Researcher: The target is a Clostridiales Family XVII dehydrogenase: MIAIARLADEARAEQMGQLFQTLLGLPPEQQREQMQALIGQMAEQATDAEYLALCRTNMTLAAQLPEPVLQGFLDLRRQAVAALPAAWQERDQRLLMEAFRTLPESVQAPIGRVMGL

The starting binder is a nanobody: QVQLVESGGGLVQAGGSLRLSCAASGRLSGIIYTGWFRQAPGKEREIVGAILIRIGFTYYADSVRGRVTISRDYAQNTVYLQMNSLKPEDTAVYYCAARIEDKDDGSGDFTPSEYWGQGTQVTVSS

Predicted starting complex, target first:
Amino acid sequence: MIAIARLADEARAEQMGQLFQTLLGLPPEQQREQMQALIGQMAEQATDAEYLALCRTNMTLAAQLPEPVLQGFLDLRRQAVAALPAAWQERDQRLLMEAFRTLPESVQAPIGRVMGL
Amino acid sequence: QVQLVESGGGLVQAGGSLRLSCAASGRLSGIIYTGWFRQAPGKEREIVGAILIRIGFTYYADSVRGRVTISRDYAQNTVYLQMNSLKPEDTAVYYCAARIEDKDDGSGDFTPSEYWGQGTQVTVSS
């Protein structure tokens, strides 16, 4: 995961798109478990710049999902983060919002609609 | 601007197959996804599956995975839903949908719009 953060934007998006395909093909409980492991790795090991790069790319891809798929993805991600130590949850919340604010409306709007923003 | 028209619905016996078509016309550049939804009487509309064009794969809902295939004919601007091993619970109105980046909201960013067909009825008898 961390090495993917260091790739150029196009290469990062390509590799994370493959990860999305693999993840969305799993049963929901396995999706949640994989998200928890990946986010835990990011919260423990990534610099803020690496974390933000991953969040920006992840949101850009997630915004392209049909709304019911996006809703399910975000619900499972929320559950995954809730299982992490409190300090990691706080880091995730801060950096997610920082990344979100830097993204175009074409990304913000679908995500915001699902989250009630 | 964009029109989606479904066809191919009808009555079929359980265990049978049916192929739905969705013909698209109008301004078709910037498609984010295209796919199929369904709504059974008294239930909320649910996704069947979608081609996620920019991400580069096709998503299928768990309830239909392994029994349906979505494909696209770029020359005819048509999306297909092949359904096999049909069950009575597959009875619904089936809708074609697409999300397209084709509007400007005055901010300089293109805001995506979702387009829907009128639906085609599929009835699976036991």
């Amino acid at each position: 995961m961390i090495a993917i953060a260091r790739l150029a934007d196009e290469a990062r998006a390509e590799q994370m798109g493959q990860l999305f395909q693999t993840l969305l093909g799993l049963p929901p409980e396995q999706q949640r478990e994989q998200m928890q492991a990946l986010i835990g790795q990011m919260a423990e090991q990534a610099t803020d710049a690496e974390y933000l790069a991953l969040c920006r790319t992840n949101m850009t891809l997630a915004a392209q999902l049909p709304e019911p798929v996006l809703q399910g993805f975000l619900d499972l991600r929320r559950q995954a983060v809730a299982a992490l130590p409190a300090a990691w949850q706080e880091r995730d919340q801060r950096l997610l919002m920082e990344a979100f604010r830097t993204l175009p409306e074409s990304v913000q709007a679908p995500i915001g609609r699902v989250m009630g923003l | 601007q964009v029109q989606l028209v479904e066809s191919g619905g009808g009555l079929v016996q359980a265990g049978g197959s049916l192929r739905l078509s969705c013909a698209a016309s109008g301004r078709l550049s910037g498609i984010i996804y295209t796919g199929w939804f369904r709504q059974a009487p008294g239930k909320e509309r649910e996704i069947v599956g979608a081609i996620l064009i920019r991400i580069g794969f096709t998503y299928y809902a768990d309830s239909v995975r392994g029994r349906v295939t979505i494909s696209r004919d770029y020359a005819q601007n048509t999306v297909y839903l092949q359904m096999n091993s049909l069950k009575p619970e597959d009875t619904a109105v089936y809708y074609c949908a697409a999300r397209i980046e084709d509007k400007d909201d005055g901010s300089g960013d293109f805001t995506p719009s979702e387009y829907w067909g009128q639906g085609t009825q599929v009835t699976v008898s036991s």

Numbering each chain sequentially, where do they meet?

Modeller: Binder CDR1, CDR2 and framework residues cover the target's L61 to V69, two helical stretches and their connecting loop. Binder F57 reaches target F20, Q21 and L24, and CDR3 lies beside target S106. Every structure and outcome here is computed, not measured.

Researcher: Is the Y33W+F110Q variant predicted to be a stronger or weaker binder than the start?

Modeller: Stronger, so it becomes the current lead. Tryptophan, like tyrosine, rests on target P66, perhaps offering it a broader ring. Position 110 stops grazing target S106, and binder R99 loses its hydrogen bonds to the target backbone. Neither replacement can be credited alone.

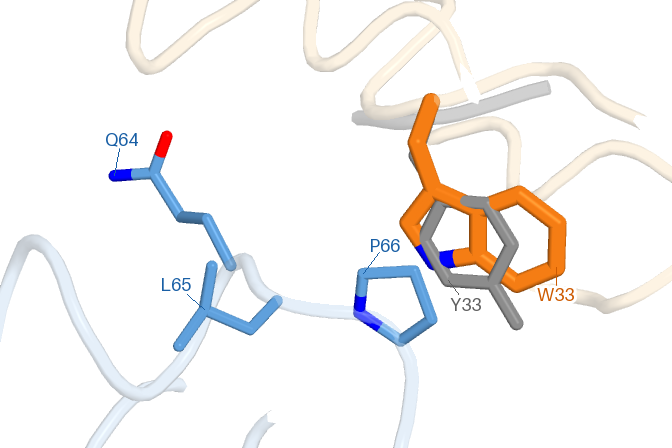
Y33W beside target Q64, L65 and P66, with the old side chain gray, the new orange and the target blue. The close-ups each come from a single predicted structure, whose polar contacts are dashed; some don't hold up in repeat predictions, and the text doesn't count them.

Researcher: Is I32L+R54V+F57L+D102E expected to increase affinity?

Modeller: No, a large decrease is expected. Binder positions 32 and 54 still meet target Q64, and 102 has no lasting contact. But leucine at 57 keeps only target L24, losing F20 and Q21, while binder I55 loses target Q64 and L65.

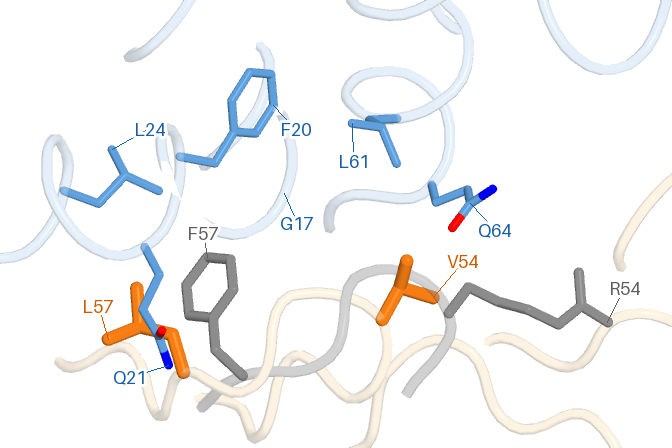
F57L and R54V near target F20, Q21, L24 and Q64.

Researcher: True or false: G56L+Y59V+R99I is predicted to outperform the current lead.

Modeller: False, it falls far short, with no reliably placed complex. Valine may be too short to replace binder Y59 against target V69, though the other replacements could also matter.

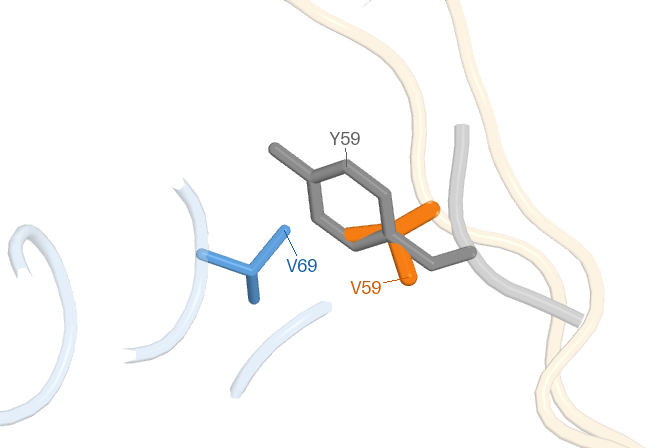
Y59V beside target V69.

Researcher: Will I32L+F57L let the modelled binder engage more strongly?

Modeller: No, much less strongly. Position 32 keeps target Q64, while 57 again loses target F20 and Q21. This pair suffices for a large drop, plausibly because leucine covers less of the helix than a phenyl ring.

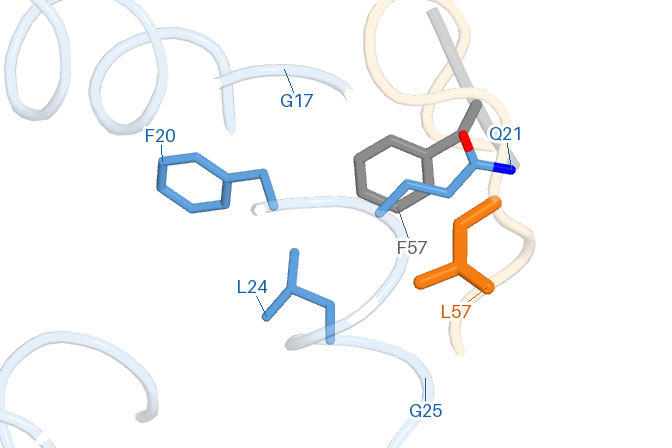
F57L near target F20, Q21 and L24.

Researcher: Is S29G+I32L+I53K predicted to bind more strongly or weakly?

Modeller: More weakly. Binder positions 29 and 53 have no stable contact before or after, yet the pose moves: binder I55 loses target Q64, and binder F57 loses target F20. I32L appears here with a smaller drop, which points toward F57L in the previous round.

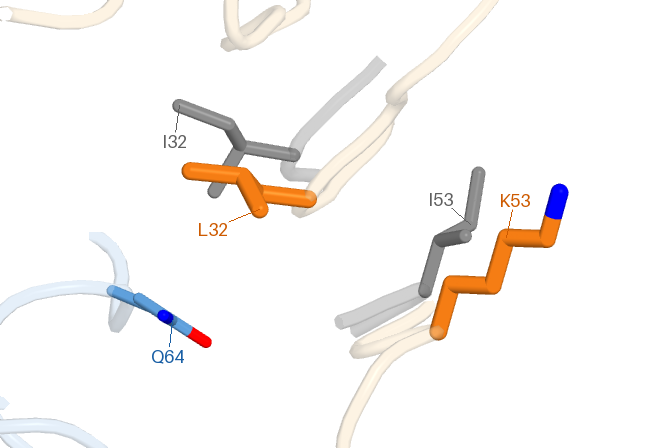
I32L and I53K with target Q64.

Researcher: Should we expect higher affinity from I32L+R54V+F57L?

Modeller: No, far lower affinity is expected. Binder L57 holds target Q21 and L24 this time but still misses F20, and binder I55 again leaves target Q64.

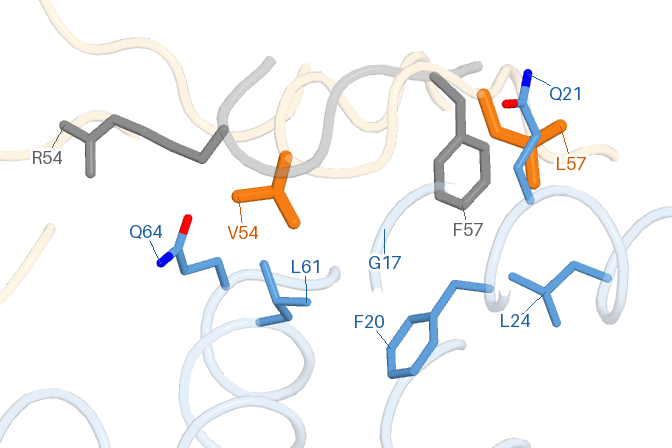
F57L and R54V with target F20, Q21, L24 and Q64.

Researcher: True or false: W33L+I55S would beat the current lead in predicted binding.

Modeller: False, it does far worse, and its placement is uncertain. It removes both the ring on target P66 and the isoleucine against target L61, Q64 and L65. Small, polar serine probably suits that leucine-rich patch poorly.

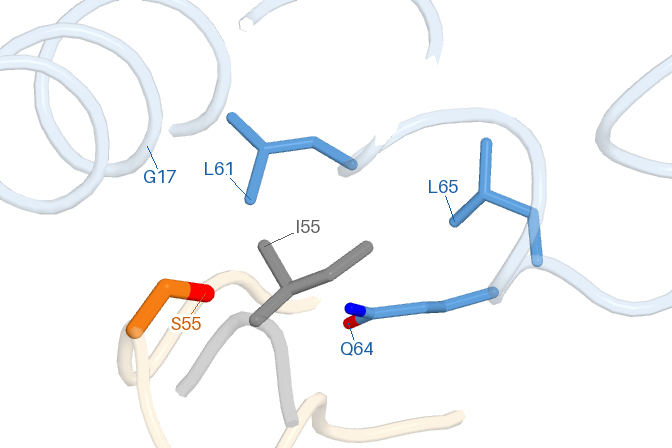
I55S near target L61, Q64 and L65.

Researcher: Will W33Q+R54Y+F57D+R99Q strengthen the computed engagement?

Modeller: No, it weakens greatly, leaving no dependable pose. The rings on target P66 and on target F20, Q21 and L24 give way to polar groups, and burying aspartate there is probably costly.

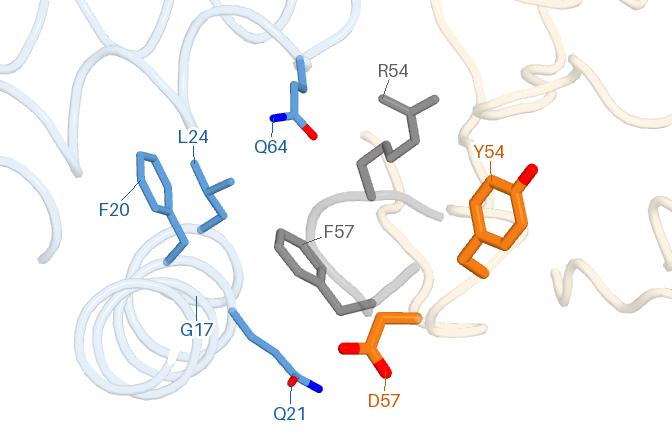
R54Y and F57D, laid onto the earlier design's pose, near target F20, Q21, L24 and Q64.

Researcher: Is I32L+L52Y+F57G+Y59D a stronger or weaker binder in the prediction?

Modeller: Far weaker, with no trustworthy arrangement. Glycine deletes the side chain at 57, aspartate puts charge where target V69 packed, and tyrosine might crowd target P66. Any of these could contribute.

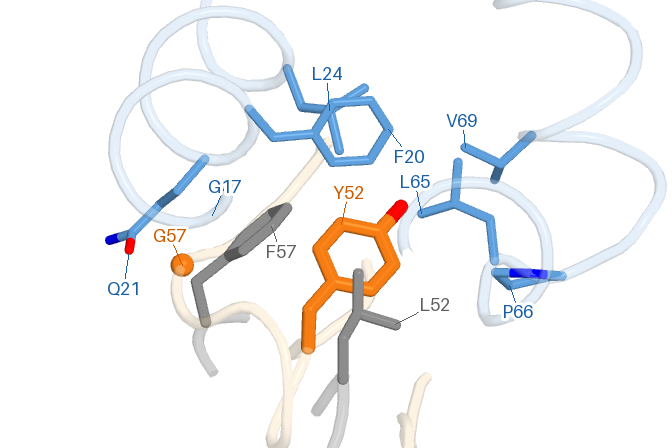
F57G and L52Y near target F20, L24 and P66.

Researcher: Is I32L+R54V+F57L+E101D expected to raise affinity?

Modeller: No, a steep fall is expected. Neither acid at binder position 101 steadily touches the target, and binder L57 again retains only target L24.

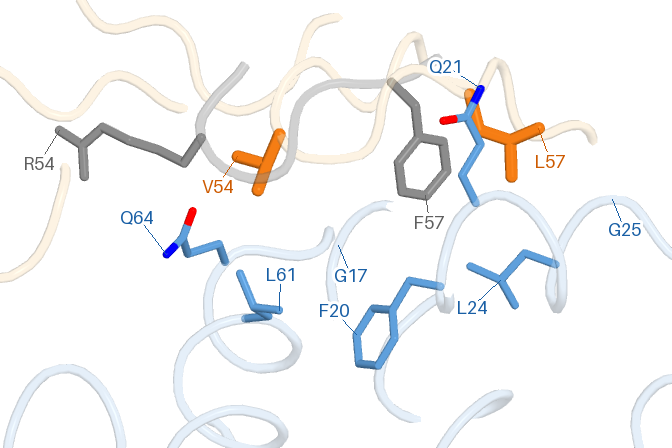
F57L and R54V beside target F20, Q21, L24 and Q64.

Researcher: True or false: L52I+G56K+P112H+E114V is predicted to outperform the current lead.

Modeller: True, and it takes over as lead. Isoleucine at 52 reaches target Q64 and L65 as well as P66. Binder K56 and I55 gain backbone hydrogen bonds to target Q21, binder H112 meets target S106, and 114 stays out of contact. Binder F57 trades target F20 for G25, and binder I55 leaves target Q64 and L65. A better-seated CDR2 may explain the gain, but no replacement is isolated.

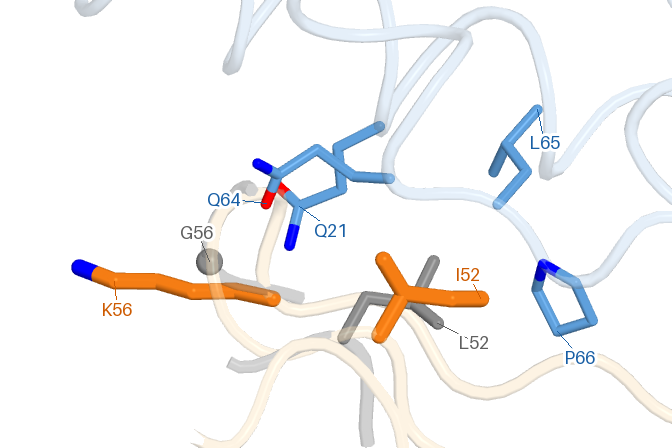
L52I and G56K with target Q21, Q64, L65 and P66.

Researcher: Will W33Q+I55L+Q110I make the modelled binder engage more strongly?

Modeller: No, much less strongly, although binder Q33 keeps target P66 and hydrogen-bonds to the neighbouring backbone. Position 55 gains target L61 and Q64 but loses its bond to Q21, while 110 still only brushes target S106. The new contacts may not repay the lost ring and bond.

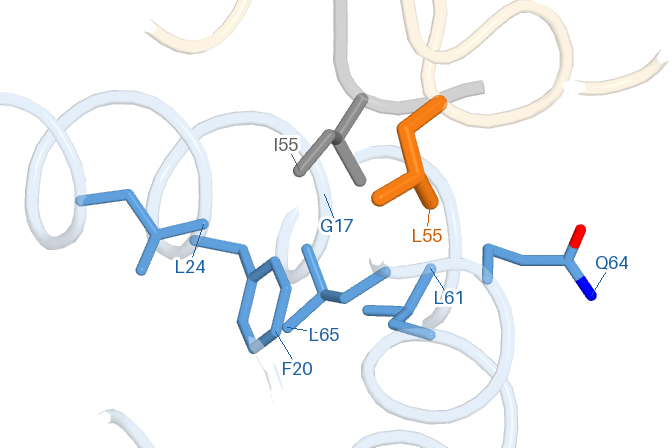
I55L among target F20, L61 and Q64.

Researcher: Is I32F+F57Y+H112F predicted to be stronger or weaker?

Modeller: Weaker. All three positions keep their partners, binder F32 adds target A63, and binder Y57 hydrogen-bonds to the backbone of target L24. The contacts do not explain the decline.

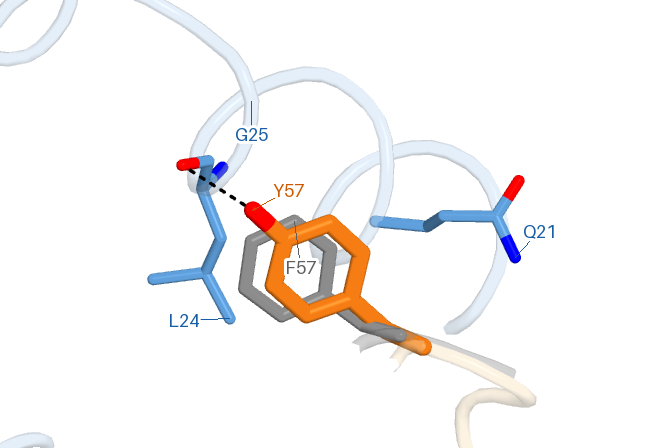
F57Y beside target Q21, L24 and G25.

Researcher: Is an affinity increase expected from I32L+K56D?

Modeller: No, a decrease is expected. Leucine at 32 only skims target Q64. Position 56 keeps its backbone bond to target Q21, but its reversed charge may be unwelcome near target E14.

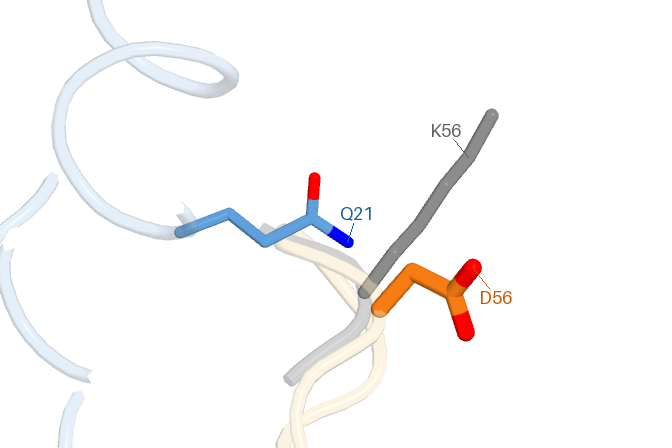
K56D beside target Q21.

Researcher: True or false: S29G+R54V+R99E would surpass the current lead in computed binding.

Modeller: True, and it becomes the lead. Valine keeps arginine's packing on target L61 and Q64, and position 29 remains out of contact. Position 99 loses its bonds to the backbone of target A63 and S106, while binder D109 gains bonds to target E105 and S106, perhaps compensating. S29G and R54V both appeared in losing rounds, so a losing combination does not condemn each member.

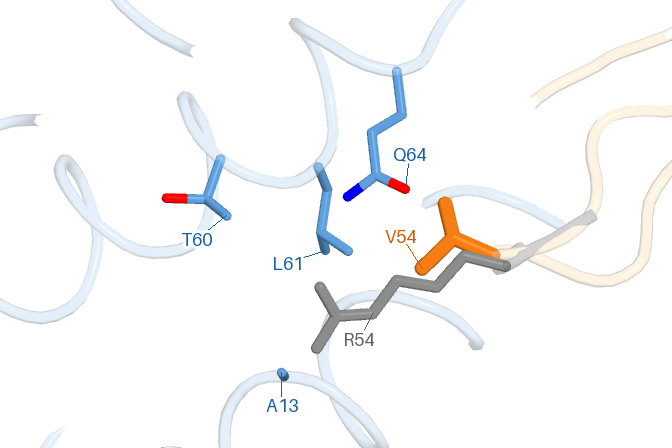
R54V near target L61 and Q64.

Researcher: Will F57I+Y59E give stronger predicted engagement?

Modeller: No, weaker. Isoleucine keeps target Q21 and L24 but loses G25, and glutamate hardly reaches target V69, where tyrosine packed. Losing aromatic surface is a likely cause.

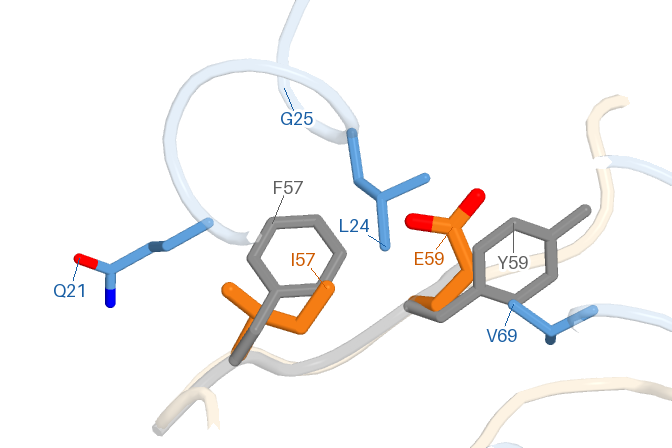
F57I and Y59E with target Q21, L24, G25 and V69.

Researcher: Which design is best overall?

Modeller: The one carrying Y33W+F110Q, L52I+G56K+P112H+E114V and S29G+R54V+R99E. It has a confidently modelled interface and is predicted to bind far better than the start: QVQLVESGGGLVQAGGSLRLSCAASGRLGGIIWTGWFRQAPGKEREIVGAIIIVIKFTYYADSVRGRVTISRDYAQNTVYLQMNSLKPEDTAVYYCAAEIEDKDDGSGDQTHSVYWGQGTQVTVSS

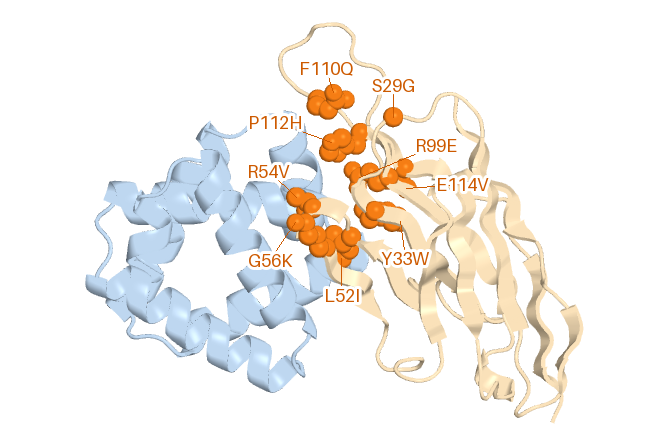
The final complex, target pale blue and binder pale orange, with side chains that differ from the start as orange spheres.

Researcher: What does this target want from a binder?

Modeller: The predictions favor nonpolar cover over target L61 to V69. Binder W33 and I52 sit on target P66, framework F37 and I47 on target P68, and binder Y59 on target V69. The binder's branched I32 and V54 lie against target Q64.

On the helix carrying target Q21, they favor isoleucine at binder position 55, lysine at 56 and phenylalanine at 57. Together these supply packing, backbone hydrogen bonds and, in the final design, a salt bridge from the lysine to target E14. Binder D109 adds hydrogen bonds around target S106.

They disfavor combinations that remove the rings at binder positions 33, 57 or 59, replace I32 or I55, or put acids at 56, 57 or 59. Because the replacements came in groups, each single-position preference remains an inference.